Changing a nanobody against a bacterial monooxygenase

The target is an antibiotic biosynthesis monooxygenase from Alphaproteobacteria, possibly a single domain of it: MTHTFFNIITLPEGDDTEALKAWAAVGDWMEQQPGFLGSTLYRNRRQPNTLINKGRYETEDSFMASVKNPEFQRLSQVLTDLGVERLAGLYDEIKSFGAGGN

The starting nanobody, numbered sequentially rather than by an antibody scheme, is: QVQLVESGGGLVQAGGSLRLSCAASGSISDINNMGWYRQAPGKQREVVATSNRDGTARYADSVKGRFTISRDNDKNTVDLQMNNLKPEDTADYYCRAMRDGFFVNTEVYWGQGTQVTVSS

In silico complex, binder last:
């Protein structure tokens, strides 16, 4: 059973080059962590400073070990220094709907 | 848990100067980002200037060269020196503080605001 993580991200207005570079550094580090199954970062087309990251982990313990790691905290702090707001959590699926069974 | 109180707003003629001050209720040494935002009537709130923990400042293009943000961790304040004020700078000015929260979340704190009016 996998654990789905969503992070709703608000970037500061204006040039987001530094913020996206800082995000990529967190992602690069996370790719090397046990139990990480991947993530995808999405940008809201009409609200370009709003992003959502969807991540998956093998277990809640693997997620917790990663985010409690001092290196994660150091990398994440760069985002906070840049004023990047984040609202995140683990999500349970409530319902799903198929589009014809492919 | 962090309370922010702005002061220094008022009425000033175009070309004049004001200094806004934001006082925090506690130490700001662990506050990652502090800054000033403004909202004019009928407009969305916009960033004016921010300062990260090491004092690196960022400014909106509309205020570069006229405004200076300074952060004093000993006094637990962040100030905005506003020079060569224009009527377009008329707005409510808000102080914001942001730090790391639980896990990957952030904690965001806002002050109640101070009014700046620049008469032509």
């Amino acid at each position: 059973m996998t654990h789905t993580f969503f992070n709703i991200i608000t970037l500061p207005e204006g040039d987001d080059t530094e913020a996206l570079k800082a995000w990529a550094a967190v992602g690069d580090w996370m790719e090397q962590q046990p139990g990480f199954l991947g993530s995808t970062l999405y940008r809201n087309r009409r609200q370009p400073n709003t992003l959502i990251n969807k991540g998956r982990y093998e277990t809640e313990d693997s997620f917790m070990a990663s985010v409690k790691n001092p290196e994660f905290q150091r990398l994440s702090q760069v985002l906070t220094d840049l004023g990047v707001e984040r609202l995140a959590g683990l999500y349970d699926e409530i319902k799903s709907f198929g589009a014809g069974g492919n | 848990q962090v309370q922010l109180v702005e002061s220094g707003g008022g009425l000033v003629q175009a070309g004049g100067s004001l200094r806004l001050s934001c006082a925090a209720s506690g130490s700001i040494s662990d506050i990652n980002n502090m800054g000033w935002y403004r909202q004019a009537p009928g407009k969305q709130r916009e960033v004016v200037a921010t300062s990260n923990r090491d004092g690196t400042a960022r400014y909106a293009d509309s205020v570069k060269g006229r405004f200076t943000i300074s952060r004093d961790n000993d006094k637990n304040t962040v100030d905005l020196q506003m020079n060569n004020l224009k009527p377009e700078d008329t707005a409510d000015y808000y102080c914001r503080a942001m730090r790391d929260g639980f896990f990957v979340n952030t904690e965001v704190y806002w002050g109640q605001g101070t009014q700046v009016t620049v008469s032509s």

All structures and binding effects here are computed, and only experiments could confirm them.

What happens when the binder's Arg58 changes to Val and Met98 to Ser? Arg58, in CDR2, forms a salt bridge with the target's Glu18, while Met98, in CDR3, lies against target residues Thr80, Gly83, Val84 and Glu85. The candidate scores far below the starting design, which remains the reference. It cannot be placed reliably on the target. Losing a charge pair, a broad nonpolar contact or both could explain this.

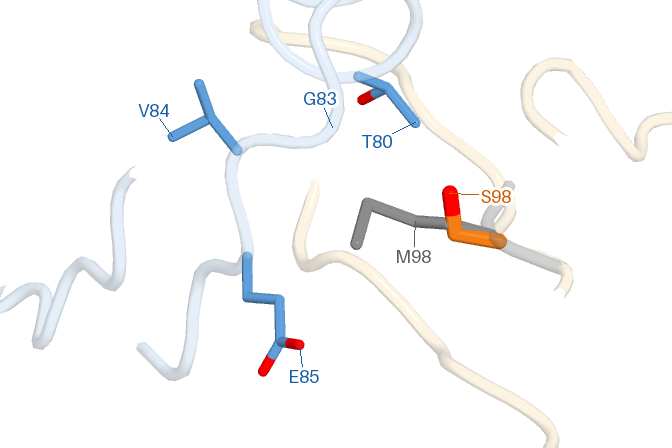
Met98 to Ser is overlaid on the reference pose near Thr80, Gly83, Val84 and Glu85, with the old side chain gray, the new one orange and target residues blue. The close-ups each come from a single predicted structure, whose polar contacts are dashed; the description keeps to bonds found in a majority of the models.

How does Met98 to Leu fare alongside Asn52 to Thr, a CDR2 position resting against the target's Asp81? Predicted affinity rises, and this candidate becomes the reference. Leu98 keeps contact with Gly83 and Glu85, while Thr52 only grazes Asp81. Leucine may fill the site with less flexibility than methionine, but the contacts do not explain the gain or show which change supplies it.

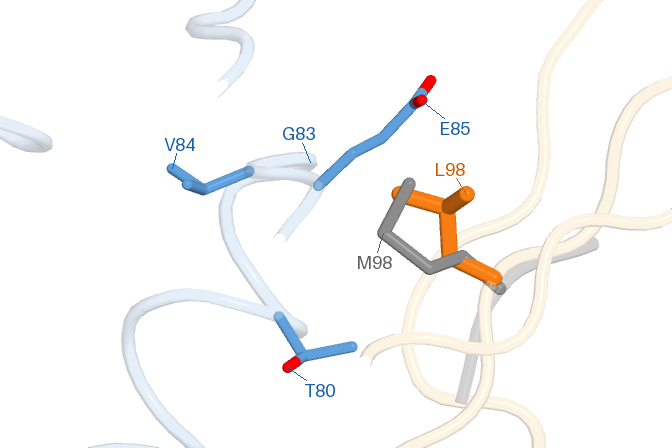
Met98 to Leu is shown with target residues Thr80, Gly83, Val84 and Glu85.

What follows from three conservative CDR3 changes, Arg96 to Lys, Leu98 to Ile and Thr106 to Val? Arg96 forms a salt bridge with the target's Glu85, and Leu98 touches Gly83 and Glu85. Thr106 hydrogen bonds to the backbone of the target's Arg86 through both its own backbone and its side chain. Computed binding goes down sharply, leaving no dependable model of the complex. Valine has threonine's shape without its hydroxyl, so a lost hydrogen bond is one possible cause.

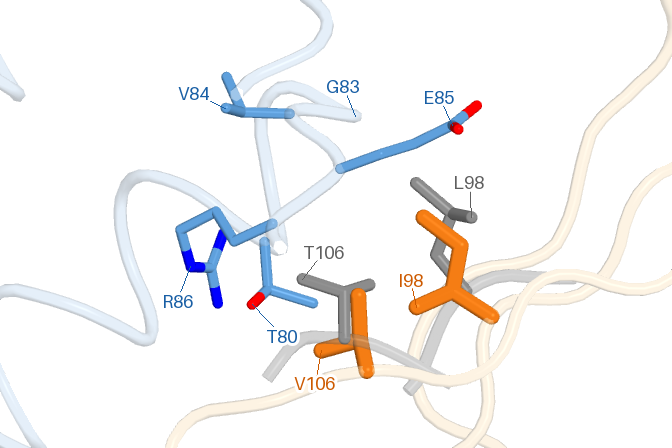
Thr106 to Val and Leu98 to Ile appear with target Thr80 and Gly83 through Arg86.

What do Leu98 to Val, Phe103 to His and Asn105 to Trp do together? Besides Leu98's contacts, these involve Phe103 against the target's helical Met64, and Asn105, which touches target Leu87 and hydrogen bonds to the backbone of Ala88. The set is predicted to be very damaging, and the binding arrangement becomes uncertain. Histidine may be too polar beside methionine, and tryptophan cannot reproduce asparagine's amide, though neither is tested alone.

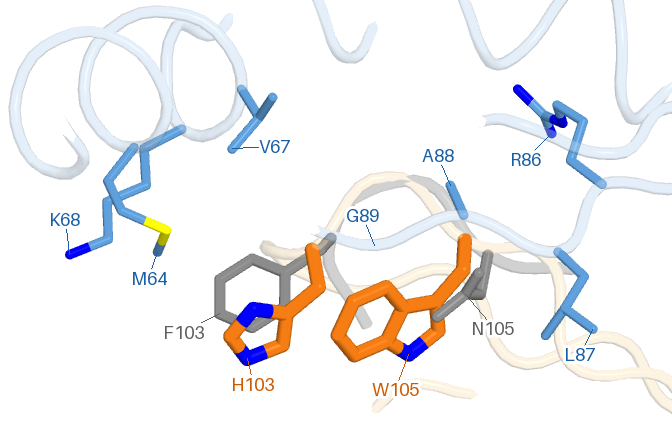
Asn105 to Trp and Phe103 to His are drawn near target Met64, Val67, Leu87 and Ala88.

What is the effect of Thr106 to Glu on its own? The threonine sits against the target's Glu85 and bonds to the Arg86 backbone, along a strand. Predicted affinity falls steeply, and no trustworthy pose emerges. Here one change is responsible. Glutamate probably costs the short hydroxyl's hydrogen bond while bringing a negative charge close to Glu85.

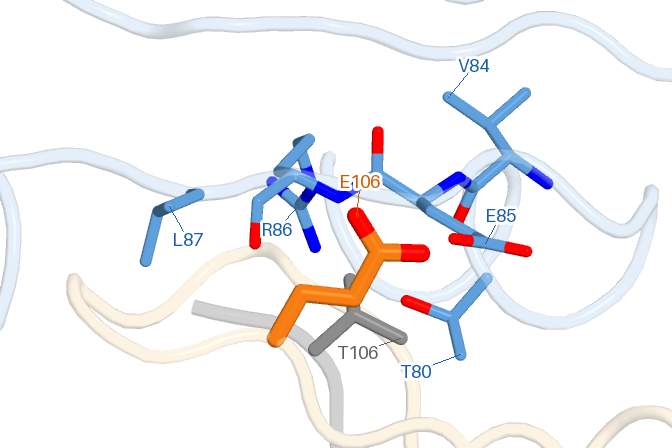
Thr106 to Glu is overlaid on the reference pose beside target Val84 through Leu87.

How does the binder respond to Asn32 to Leu, Arg96 to Gln and Leu98 to Ile? Asn32, in CDR1, touches the target's Thr80 and hydrogen bonds to Asp81, while Arg96 and Leu98 both meet Glu85. This candidate scores far below the reference, with its position on the target unresolved. Leucine's side chain cannot hydrogen bond and glutamine cannot form a salt bridge, so the loss may come from weakening two polar attachments at once.

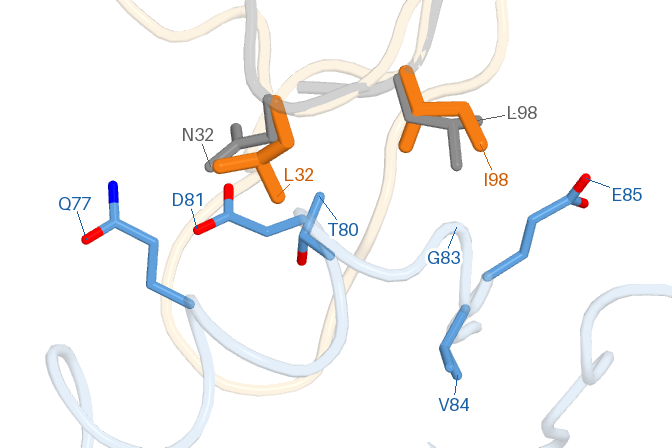
Asn32 to Leu and Leu98 to Ile are overlaid on the reference pose near target Thr80, Asp81, Gly83 and Glu85.

What about Asp100 to Leu? This CDR3 aspartate touches the target's Gln77, hydrogen bonds to Thr80 and forms a salt bridge with Arg86. The change is predicted to strengthen binding, and it joins the reference. Leu100 lies along the target helix at Ser76, Gln77 and Thr80. Elsewhere, the binder's Phe103 gains a backbone hydrogen bond to Gln73, and its Val104 loses contact with Phe5. Covering the helix with a nonpolar side chain seems to be worth more than the old polar bonds, perhaps because aspartate must shed water to make them.

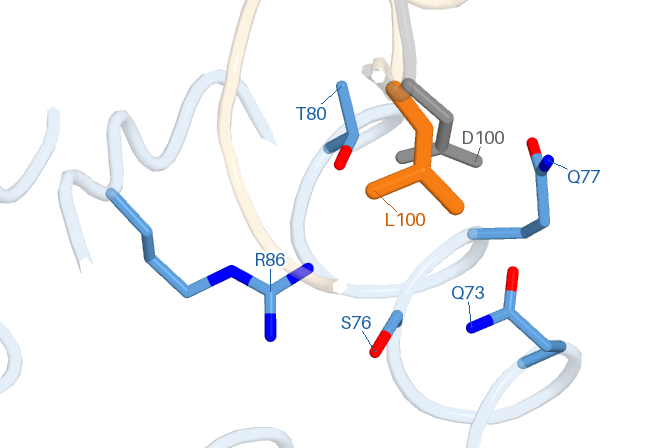
Asp100 to Leu is shown with target Gln73, Ser76, Gln77, Thr80 and Arg86.

Where do Asn32 to Ile, Arg96 to Lys and Leu100 to Val lead? Asn32 now hydrogen bonds to the target's Gln77 and Asp81, Arg96 pairs with Glu85, and Leu100 covers Ser76, Gln77 and Thr80. Computed binding goes down by a wide margin. Ile32 still touches the helix but makes no hydrogen bonds, and the shorter Val100 misses Ser76. The binder also loses a salt bridge from Arg53 to Asp81 and the bond from Phe103 to Gln73. Since Lys96 retains its salt bridge, a poorer fit along the helix is a plausible explanation.

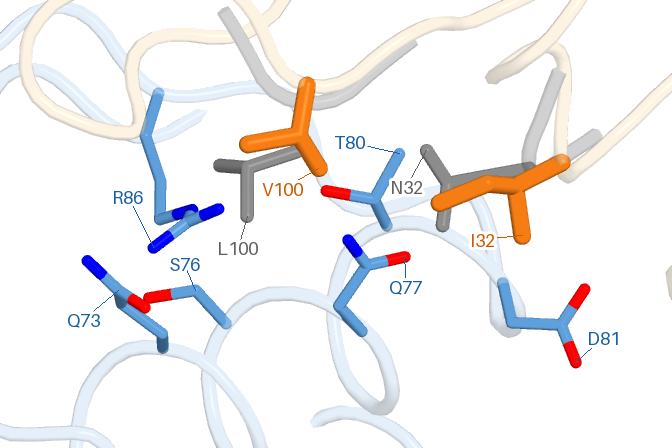
Asn32 to Ile and Leu100 to Val appear with target Ser76, Gln77, Thr80 and Asp81.

What comes of pairing Phe103 to Val with Thr106 to Ser? The phenylalanine contacts the target's Met64, Val67 and Lys68, and the threonine holds the strand at Glu85 and Arg86. The pair is predicted to weaken binding greatly, and the model gives no reliable placement. Valine may be too small to replace the ring. Serine keeps a hydroxyl but lacks the methyl group that may help orient it, so either change could be at fault.

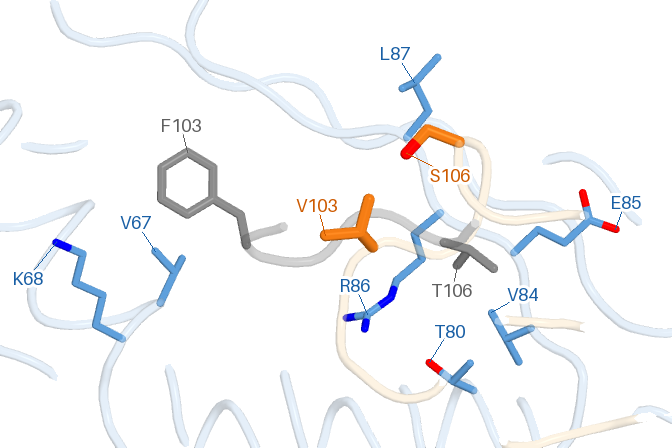
Phe103 to Val and Thr106 to Ser are overlaid on the reference pose near target Val67, Lys68, Glu85 and Arg86.

How do Phe102 to Ala, Val104 to Gly and Val108 to Ser affect the interface? Within CDR3, Phe102 has no lasting target contact, and Val108 touches the target's Glu85. Val104 nestles against Val67, Phe72 and Ala88, with a backbone hydrogen bond to Arg86. The combination is predicted to be advantageous, and all three changes enter the reference. Gly104 keeps only the backbone bond, while Ala102 and Ser108 make no persistent contact. The binder's Asn33, Thr52 and Arg53 gain contacts with Asp81, although Asn32 loses its hydrogen bond there and Val47 leaves the target's Glu13. Smaller side chains may let the binder settle differently, but no single change can take the credit.

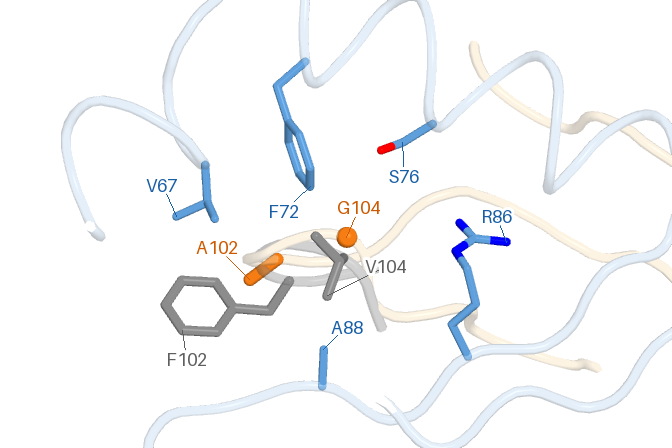
Val104 to Gly and Phe102 to Ala are drawn with target Val67, Phe72, Arg86 and Ala88.

What results from Asn33 to Leu, Thr56 to Ile and Arg99 to Leu? Asn33, in CDR1, hydrogen bonds to the backbone of the target's Asp81 and touches Gly83. Thr56, in CDR2, has no regular contact, and Arg99, in CDR3, just brushes Thr80. The changes are predicted to be tolerated, scoring about level with the reference, and are not carried forward. Both leucines touch the target only lightly, and Ile56 stays clear. The binder's Arg53 and Arg58 also lose hydrogen bonds, but Asn32 regains its bond to Asp81 and Val47 returns to Glu13, which may compensate.

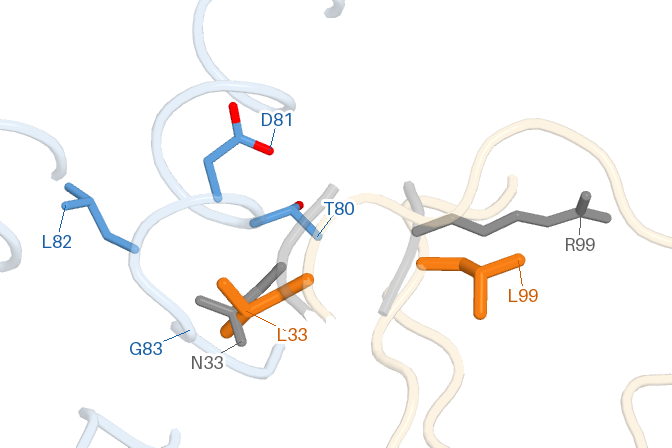
Asn33 to Leu and Arg99 to Leu are shown near target Thr80 through Gly83.

How does a candidate with Asn32 to Leu, Arg58 to Tyr and Arg96 to Tyr compare? Asn32 rests on the target's Thr80 and Asp81, Arg58 hydrogen bonds to the loop backbone at Glu13 and Asp15, and Arg96 pairs with Glu85. Predicted affinity falls a long way, and the pose is too uncertain to read. Removing two positive charges that face acidic parts of the target is a likely contributor.

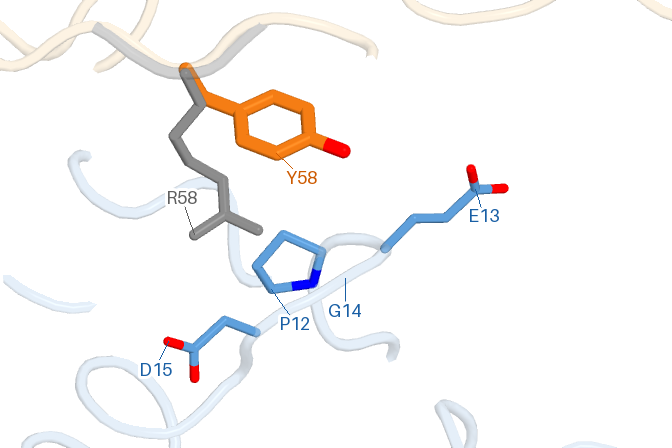
Arg58 to Tyr is overlaid on the reference pose beside target Pro12 through Asp15.

What happens with Thr52 to His, Arg53 to Asn and Thr106 to Asp? The two CDR2 residues touch the target's Asp81, with Arg53 adding a backbone hydrogen bond. Thr106 now bonds to both Val84 and Arg86 of the target. The candidate scores far below the reference and yields no credible binding geometry. Aspartate at 106 may repel Glu85, as glutamate presumably does, though the CDR2 changes could also matter.

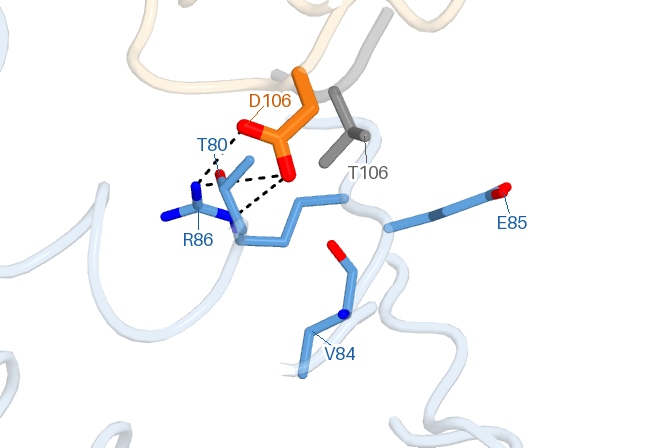
Thr106 to Asp appears with target Thr80, Val84, Glu85 and Arg86.

What is the combined effect of Asp30 to Gly, Thr52 to Asp and Leu98 to Arg? Asp30, in CDR1, skims the target's Gln77, Thr52 touches Asp81, and Leu98 lies over Gly83. Computed binding goes down markedly, without a settled pose. Asp52 would put like charges together, and arginine may be too long and polar for the leucine's site.

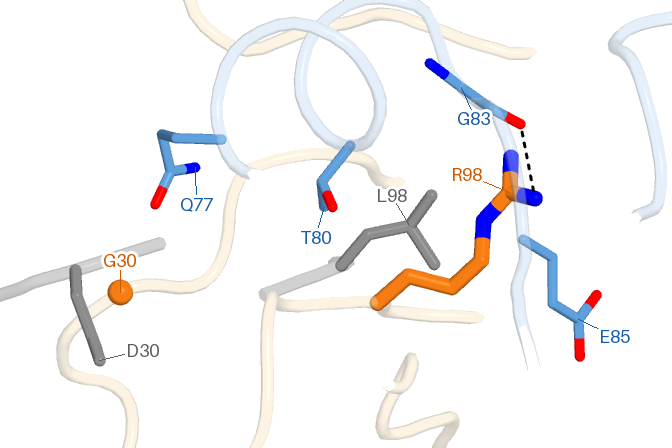
Leu98 to Arg and Asp30 to Gly are drawn with target Gln77, Thr80, Gly83 and Glu85.

How does Asn33 to Leu behave when its partner is Gly55 to Leu? Asn33 bonds to the target's Asp81 backbone and touches Gly83, while Gly55, in CDR2, makes no consistent contact. This pair is predicted to weaken binding. Leu33 touches Asp81 without a hydrogen bond, and Leu55 stays off the target. The binder's Asn32 and Arg53 lose interactions with Asp81, while Arg58 trades its bond to Glu13 for a salt bridge with Glu18. Because Leu33 is tolerated in other company, replacing the glycine may strain CDR2, or the earlier compensation may be missing.

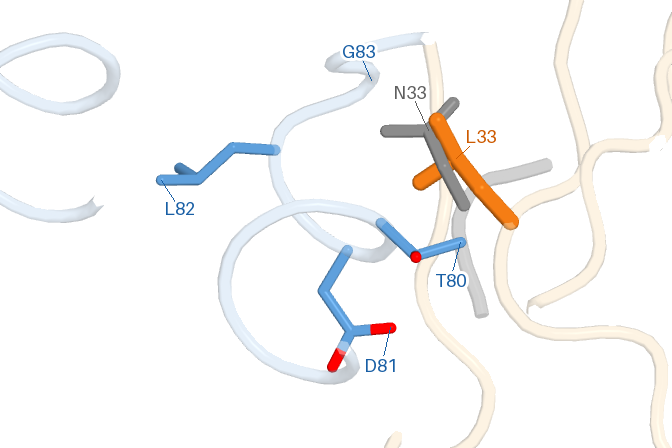
Asn33 to Leu is shown beside target Thr80 through Gly83.

What do Arg99 to Asn, Phe103 to Tyr and Thr106 to Lys bring? Arg99 has only a glancing contact with the target's Thr80, Phe103 leans on Met64 and Val67, and Thr106 bonds to Val84 and Arg86. The changes are predicted to be severely damaging, and the complex cannot be modelled with confidence. Tyrosine adds a hydroxyl at a nonpolar patch. Lysine could complement Glu85 in charge but is probably too long to replace threonine's bonds.

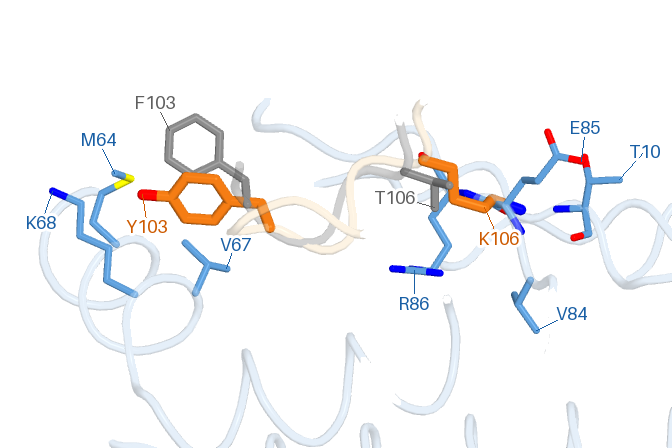
Phe103 to Tyr and Thr106 to Lys are overlaid on the reference pose near target Met64, Val67, Glu85 and Arg86.

The best design overall carries Asn52 to Thr, Met98 to Leu, Asp100 to Leu, Phe102 to Ala, Val104 to Gly and Val108 to Ser. It scores far above the start, with a confidently predicted interface: QVQLVESGGGLVQAGGSLRLSCAASGSISDINNMGWYRQAPGKQREVVATSTRDGTARYADSVKGRFTISRDNDKNTVDLQMNNLKPEDTADYYCRALRLGAFGNTESYWGQGTQVTVSS

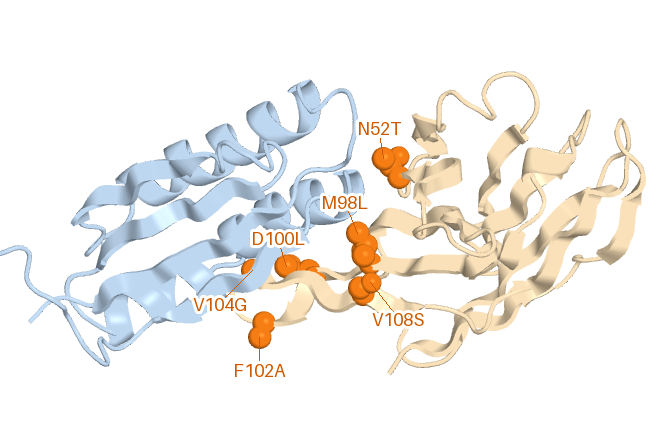
The whole final complex shows the target in pale blue, the binder in pale orange and the side chains that differ from the start as orange spheres.

The predictions favor a CDR3 that hydrogen bonds along the target's backbone from Val84 to Ala88, using Gly104, Asn105 and Thr106. Keep threonine at 106 and avoid charge there. Every candidate replacing it scores far lower, although only glutamate is tested alone.

On the target's helices, the models favor nonpolar cover: Leu100 along Gln73, Ser76 and Gln77, and Phe103 against Met64 and Val67. Leucine also suits position 98, over Gly83. Small residues at 102, 104 and 108 are favored as a group, so more bulk is not always useful.

The target's acidic regions appear to want polar or positive partners: Arg96 at Glu85, Arg58 at the Glu13 to Asp15 loop, and Asn32, Asn33, Thr52 and Arg53 around Asp81. Evidence from combined changes argues against removing those arginines, making position 32 hydrophobic, replacing Phe103 or placing an acid opposite Asp81.